The starting design was an 89-residue minibinder that laid its β-strands across a pentapeptide repeat-containing protein from Actinomadura. Nothing was tested at the bench: all structures and effects on binding were a model's predictions.

Target sequence: MPDHGLMGTLARAVEQLGSAEMDVRLDGIDLLARLADNSPAPLEEAAEALTAFVRRRAPASRLDDRLISTAPRPRPKAGPQADVQAALTALGRMPRHCEHRGLNLSGLDLGRARLGGLNLSGAYLYLTELCDADLRHTNLRNAYLAYADLSGARLQGAILSRTILNRANLSGADLREADLHSTNLSSMILREVNLGGADLVGTDLRNARLDDVDLLDADLTGARLQGTVMTGVRGLTLDDLQLVAWTDEHTQVQERPAEPGFDPGGRDQAGRSTRPPSSS

Starting binder sequence: SDKLDVEIKATLEDDDGNEIDVTEKVTLPVGDPDVVKIVMVDVYIEPEGIAVFFSYLVSKGKVFVDVFPRSDSDKNIDVKDVEVKVTDN

A model of the two together, with the target as the first chain:
């Protein structure tokens, strides 16, 4: 009895997703979210419909170039359209039944998406553009982020343990207090990343290069740093690392020079909220 | 316009040097060369407790394959070798 009524309502909501009218699509998304909230029976079908909707509306372009290119990518000026964002929010709030089968969000343009606090555990985000996205406190445990563009993403407090990040672009990302324990970051190049207060316990950083990375209060206990080269890092020294982490004769740490204008005799003014000093 | 049969043979290596061989076969669509297609397959290897994510990107008649293993434990699994065979359908 409820299944017949719920499946009929589900079919109508899916039909609404195909409408040419934004308001009708938003109604369909809201109905699918409510169905998933109120009953487990339609949950998987609702998630499938919303995922298919997002995939039709927000595909990324030139995906094959990203497999071979290291060139900087243009930053998006706007986030996803309102219906795509609503669908992502609905998907990220749905209960998860199996961590091995996540949402297929691969190859999408989700730049500047608002994903904070959502559950994307186990999600397939392979080749997805997430530049400047809000991912604060997002559950990304077990997610597949290989080749994802996370440049400039706000990842404060995100859960990234056991995440696949091979060849992802984290340049300029804010990972303060993120959970990266036991994550494989080996051979990655991290530029201008803030890892202040991050949990890096047992993290594999072998042969990684960290350029201008902030590590203040980060926990590197048990991290693997063999062959790791850190240039312009803040917050720790090689001596600090040798007490808690695995190093070898190739491990290098060069601290970031003191910022201009932090002269102990100088004044720190609110007007110094301007750009950081340039390097030459 | 046709389909491609792809066979992947991957050799995985754990931190202790133990090797695990994985074979996966998939049939991939080859359609409009201007349309990039992504196919993903995950395989779970017991009793080792290893999930292996295979990704296939098809573009302009070419297939790009990646293999990403992940252990249920906190140890790392590396990809030592990948052999790919592509056959027209």
């Amino acid at each position: 009895m409820p299944d017949h009524g719920l499946m009929g309502t589900l079919a109508r909501a899916v039909e609404q997703l195909g409408s040419a009218e934004m308001d009708v699509r938003l109604d369909g998304i809201d109905l699918l979210a409510r169905l998933a909230d109120n009953s487990p029976a339609p949950l998987e079908e609702a998630a499938e419909a919303l995922t298919a909707f997002v995939r039709r509306r927000a595909p990324a372009s030139r995906l094959d170039d990203r497999l071979i290119s290291t060139a900087p990518r243009p930053r998006p000026k706007a986030g996803p359209q309102a219906d795509v964002q609503a669908a992502l929010t609905a998907l990220g709030r749905m209960p998860r039944h199996c961590e091995h089968r996540g949402l297929n969000l691969s190859g999408l343009d989700l730049g500047r998406a608002r994903l904070g606090g959502l559950n994307l555990s186990g999600a397939y985000l392979y080749l997805t553009e997430l530049c400047d996205a809000d991912l604060r406190h997002t559950n990304l445990r077990n997610a597949y982020l290989a080749y994802a563009d996370l440049s400039g993403a706000r990842l404060q407090g995100a859960i990234l343990s056991r995440t696949i990040l091979n060849r992802a672009n984290l340049s300029g990302a804010d990972l303060r207090e993120a959970d990266l324990h036991s994550t494989n970051l080996s051979s990655m190049i991290l530029r201008e990343v803030n890892l202040g207060g991050a949990d890096l316990v047992g993290t594999d950083l072998r042969n990684a290069r960290l350029d201008d990375v902030d590590l203040l209060d980060a926990d590197l206990t048990g991290a693997r740093l063999q062959g790791t080269v850190m240039t312009g890092v803040r917050g720790l020294t090689l001596d600090d690392l040798q007490l808690v982490a695995w190093t070898d004769e190739h491990t290098q740490v060069q601290e970031r020079p003191a910022e201009p204008g932090f002269d102990p005799g100088g004044r720190d003014q609110a007007g110094r909220s301007t750009r950081p000093p340039s390097s030459s | 316009s046709d389909k491609l049969d792809v066979e992947i043979k991957a050799t995985l290596e754990d931190d202790d040097g133990n090797e695990i061989d994985v074979t996966e076969k998939v049939t991939l669509p080859v359609g409009d060369p201007d349309v990039v297609k992504i196919v993903m397959v995950d395989v779970y290897i017991e009793p080792e407790g290893i999930a292996v994510f295979f990704s296939y990107l098809v573009s302009k008649g070419k297939v790009f394959v990646d293999v990403f293993p992940r252990s249920d434990s906190d140890k790392n699994i590396d990809v030592k070798d990948v052999e790919v065979k592509v056959t027209d359908n």

At one end of the interface, binder Leu57 rested against a helical stretch of the target bearing Leu63, Asp64 and Leu67. In the middle, binder Ile38, Met40, Phe53 and Asp66 met a patch of target tyrosines: Tyr124, Tyr126, Tyr144 and Tyr147. Farther along, binder Phe68 and Arg70 lay against target Ile164, and binder aspartates formed salt bridges with target Arg162, Arg206 and Arg224. Each round edited the best design so far, called the parent.

## Round 1: Asp42→Lys

The predicted effect of Asp42→Lys, in strand 3, was positive. The aspartate had hydrogen-bonded to target Tyr124, whereas the longer, positively charged lysine only grazed that residue and target His100. These contacts did not explain the gain. The variant became the parent.

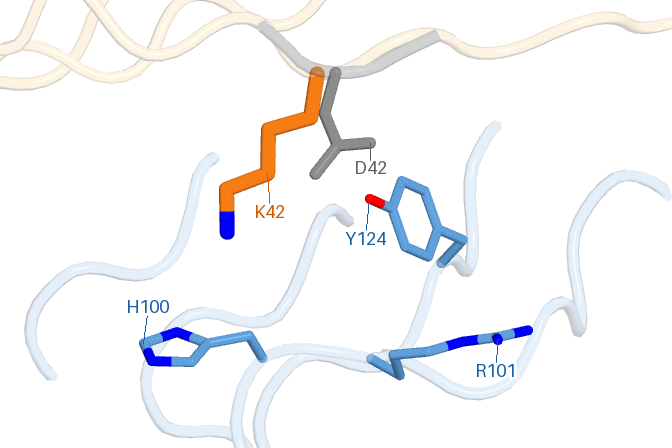
Asp42→Lys near target His100, Arg101 and Tyr124, with the old side chain in gray, the new one in orange and the target's residues in blue. Dashes in these pictures mark polar contacts in a single prediction; a bond that most other predictions lack is treated as absent in the text.

## Round 2: Tyr44→Gln

Tyr44→Gln, farther along strand 3, was expected to reduce affinity. The tyrosine had just brushed target His100, and glutamine found no lasting contact. The binder shifted: its Ile38 left target Tyr126 for Leu67 and Leu127, and its Val36 lost target Leu63. Binder Asp66 gained a salt bridge to target Arg167, while binder Asp15 lost its bridge to Arg224. The parent was kept.

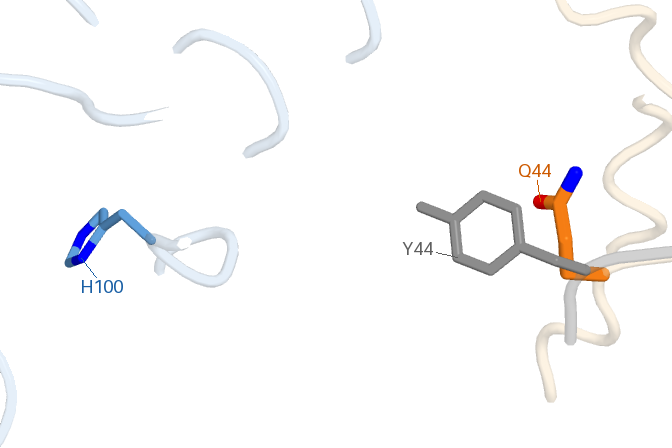
Tyr44→Gln beside target His100.

## Round 3: Tyr44→Glu

The Tyr44→Glu variant was inferior to the parent by the score. Glutamate also made no stable contact, and the pose moved again, with binder Met40 losing target Ser106 and Tyr124. Since both flexible, polar replacements displaced the binder, the aromatic ring may have helped to position the sheet despite hardly touching the target. Tyr44 stayed.

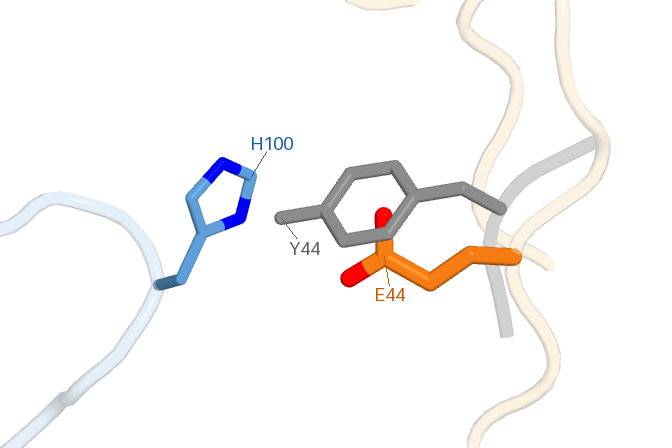
Tyr44→Glu beside target His100.

## Round 4: Met40→Val

Met40→Val, in strand 3, was expected to enhance affinity. Methionine had lain against target Ser106, Tyr124, Tyr126 and Tyr144. Valine gave up the serine but kept the tyrosines, and binder Phe68 gained contact with target Tyr147. Short, β-branched side chains suit strands, so valine may have steadied the sheet or let it settle better onto the rings. The edit was carried forward.

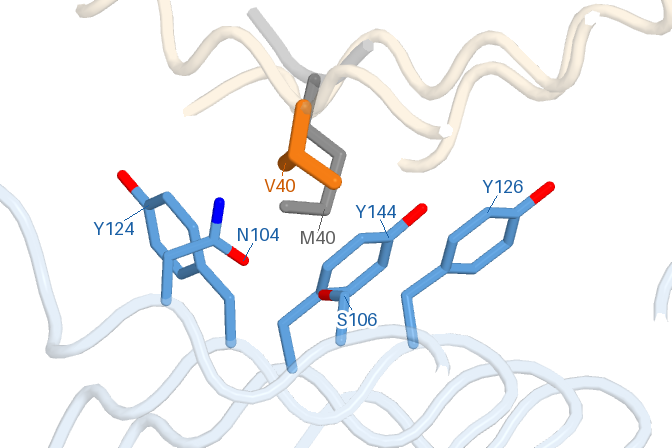
Met40→Val with target Asn104, Ser106, Tyr124, Tyr126 and Tyr144.

## Round 5: Val36→Asp

With Val36→Asp, in a loop, the design was expected to be a stronger binder. Aspartate leaned on target Leu63 as valine had, while binder Ser59 lost its hydrogen bond to target Asp64. Nothing in these contacts accounted for the improvement. Asp36 passed into the parent.

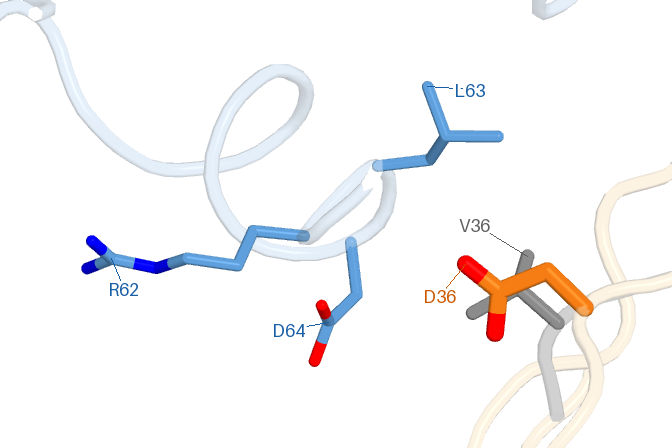
Val36→Asp near target Arg62, Leu63 and Asp64.

## Round 6: Arg70→Lys

For Arg70→Lys, in strand 5, the predicted effect was strongly negative. Arginine had hydrogen-bonded to the backbone of target Asn142 and Arg162 and packed against both, as well as Ile164. Lysine kept the charge and much of this arrangement, but it no longer packed against Asn142, and its hydrogen bond to that residue left the backbone. Its small amino group was probably a poor substitute for arginine's broad, flat guanidinium. The edit was dropped.

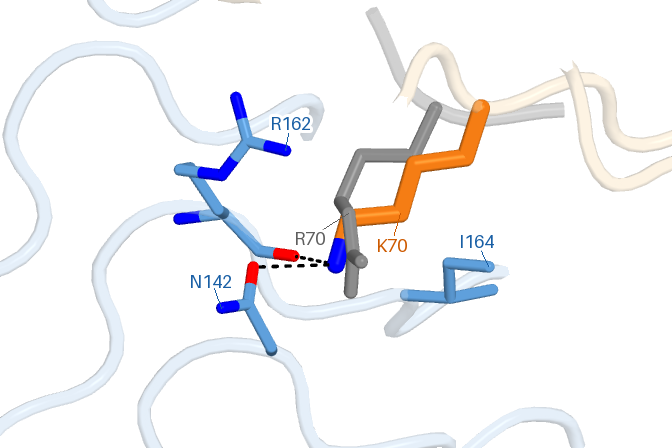
Arg70→Lys with target Asn142, Arg162 and Ile164.

## Round 7: Ile38→Met

Ile38→Met, in strand 3, was expected to reduce affinity greatly. Isoleucine had nestled among target Leu63, Ser106 and Tyr126. The variant could not be placed reliably on the target, so its contacts were unknown. The site plausibly needed a compact, branched side chain more than a long, flexible one. The parent retained Ile38.

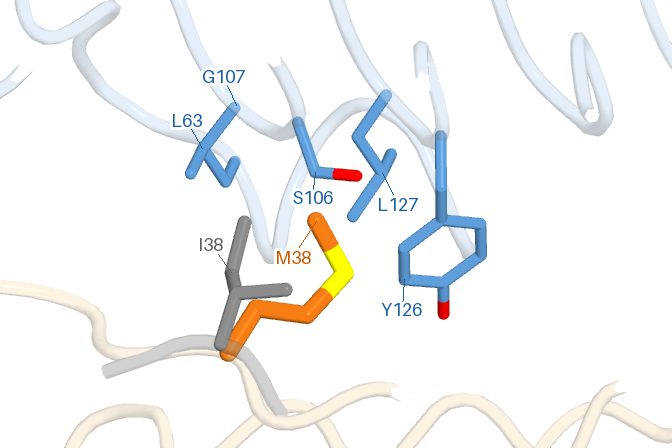
Ile38→Met, overlaid on the parent's pose, with target Leu63, Ser106, Gly107, Tyr126 and Leu127.

## Round 8: Asp66→Ile

Asp66→Ile, in strand 5, gave a design far inferior by the score. Aspartate had touched target Tyr126 and Tyr147 and hydrogen-bonded to the former, whereas isoleucine kept only the Tyr147 contact. Binder Asp15 and Asn76 also lost their polar links to target Arg224 and Asp204, respectively. A tyrosine offers a hydroxyl as well as a ring, and leaving it without this partner may have contributed to the loss. Asp66 remained.

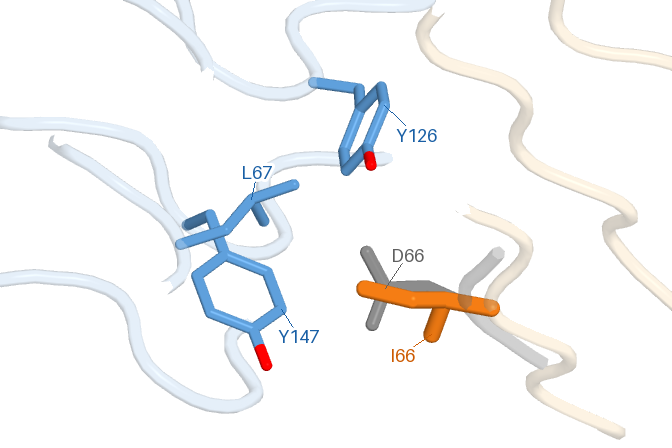
Asp66→Ile with target Leu67, Tyr126 and Tyr147.

## Round 9: Leu57→Lys

The variant carrying Leu57→Lys, in strand 4, was expected to be a much weaker binder. Leucine had sat against target Leu63, Asp64, Leu67 and Leu127, but with lysine no dependable pose emerged. Placing a charge among those leucines probably cost more than pairing with Asp64 could repay. The parent stood.

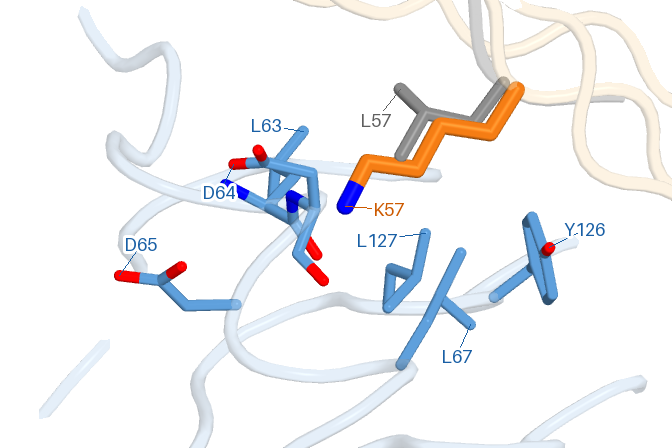
Leu57→Lys, overlaid on the parent's pose, with target Leu63, Asp64, Asp65, Leu67, Tyr126 and Leu127.

## Round 10: Lys42→Ala

Lys42→Ala, in strand 3, had a large negative predicted effect. Lysine had only skimmed target Tyr124, and alanine skimmed Tyr126 instead, with the binder in a different pose. Such light contacts did not explain the result, though lysine's advantage over both aspartate and alanine suggested that its length or positive charge mattered. Lys42 was kept.

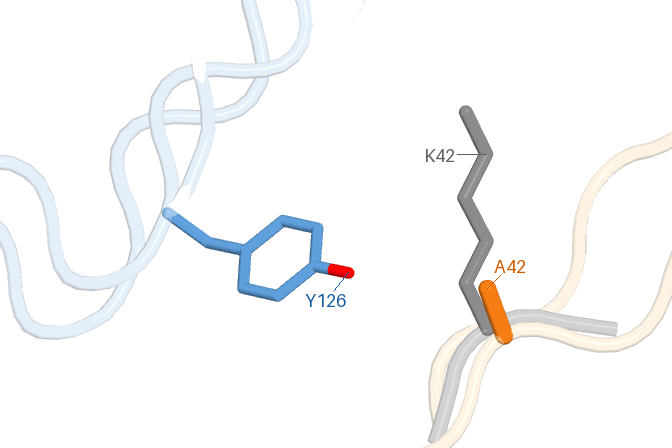
Lys42→Ala near target Tyr126, with the parent superimposed on the variant's pose.

## Round 11: Pro69→Ala

Pro69→Ala, in strand 5, made the design superior by the score. Both residues lay at the fringe of target Ile164. Elsewhere, binder Asn76 gained contact with target Asn184, and binder Ser59 lost contact with target Asp64. Proline lacks a backbone amide hydrogen and tends to distort strands, so alanine may have regularized the backbone between binder Phe68 and Arg70. This variant became the parent.

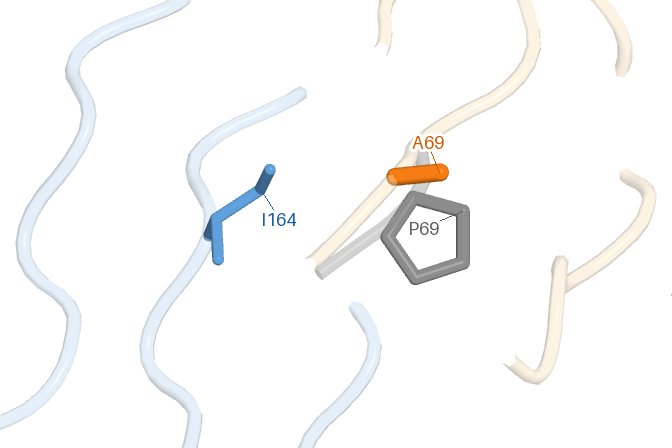
Pro69→Ala beside target Ile164.

## Round 12: Arg70→Trp

The predicted effect of Arg70→Trp was negative. Tryptophan still lay against target Asn142 and Ile164, but it lost arginine's hydrogen bonds to the target backbone and its packing against Arg162. The backbone hydrogen bond between binder Ser71 and target Arg162 also disappeared. The penalty was milder than lysine's, perhaps because a flat ring reproduced some of the guanidinium's packing. Arg70 stayed.

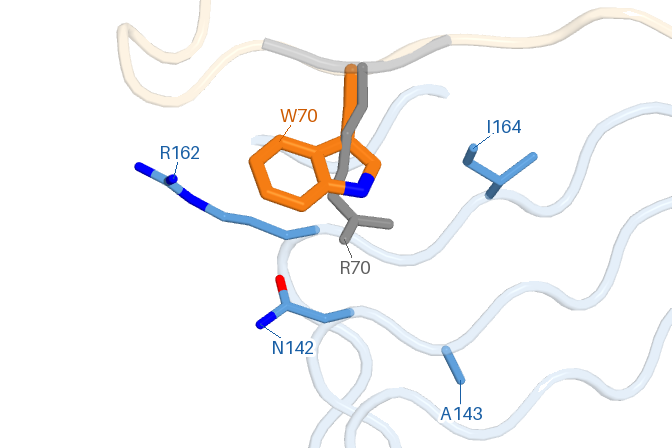
Arg70→Trp with target Asn142, Ala143, Arg162 and Ile164.

## Round 13: Phe68→Leu

Phe68→Leu, in strand 5, was expected to reduce affinity. Phenylalanine had spanned target Tyr144, Ala146, Tyr147, Ile164 and Asn166, and leucine no longer reached Ala146 or Tyr147. Binder Asp66 also stopped packing against target Tyr126. New contacts around target Leu63 and Asp64 apparently did not make up for the lost coverage, and the edit was set aside.

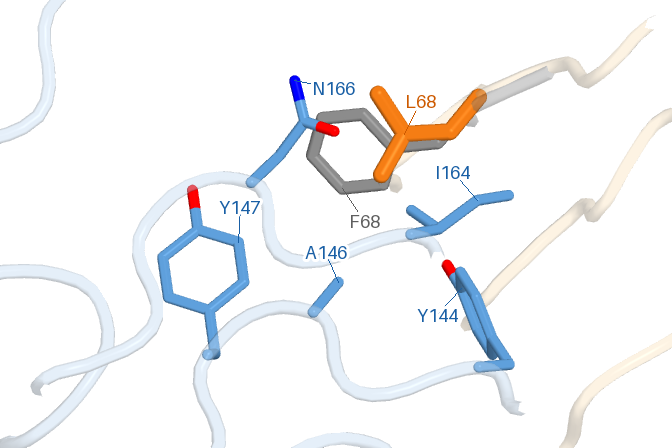
Phe68→Leu with target Tyr144, Ala146, Tyr147, Ile164 and Asn166.

## Round 14: Arg70→Leu

With Arg70→Leu, the design was expected to be a far weaker binder. Its placement on the target was too uncertain to assign contacts. A leucine side chain offers neither arginine's hydrogen bonds to target Asn142 and Arg162 nor a broad, flat face, which may explain the result. The parent was unchanged.

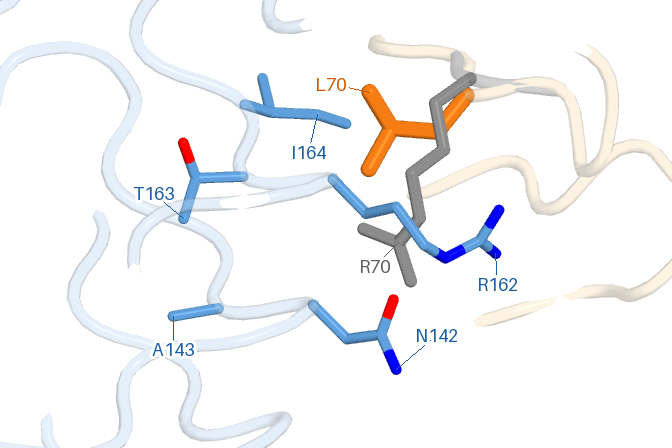
Arg70→Leu, overlaid on the parent's pose, with target Asn142, Ala143, Arg162, Thr163 and Ile164.

## The resulting design

The best design in the series carried Val36→Asp + Met40→Val + Asp42→Lys + Pro69→Ala. It was far superior to the start by the score, and its interface was predicted with confidence.

Final binder sequence: SDKLDVEIKATLEDDDGNEIDVTEKVTLPVGDPDVDKIVVVKVYIEPEGIAVFFSYLVSKGKVFVDVFARSDSDKNIDVKDVEVKVTDN

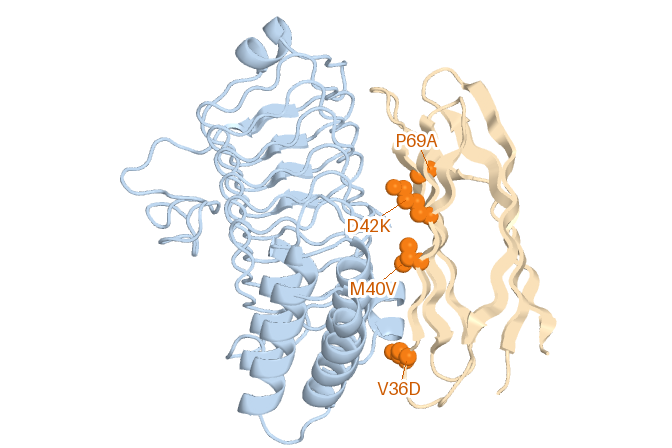
The whole final complex, with the target in pale blue, the binder in pale orange and the side chains that differ from the start as orange spheres.

Against this target, the predictions favored a sheet with branched hydrophobic side chains at binder positions 38, 40 and 57, facing the target's leucines and tyrosines, and an aromatic ring at 68. Among these, they favored a hydrogen-bonding aspartate at 66 for target Tyr126 and an arginine at 70 for the backbone of target Asn142 and Arg162. Binder Phe53 and the salt bridges from Asp15, Lys60 and Asp72 also formed part of the modelled interface, but were never varied.

Around this core, the predictions preferred binder Asp36, Lys42, Tyr44 and Ala69, even where direct contact was slight. They disfavored methionine at 38 or 40, lysine at 57, isoleucine at 66, proline at 69, loss of the ring at 44 or 68, and every replacement tried for Arg70, including the one that kept its charge.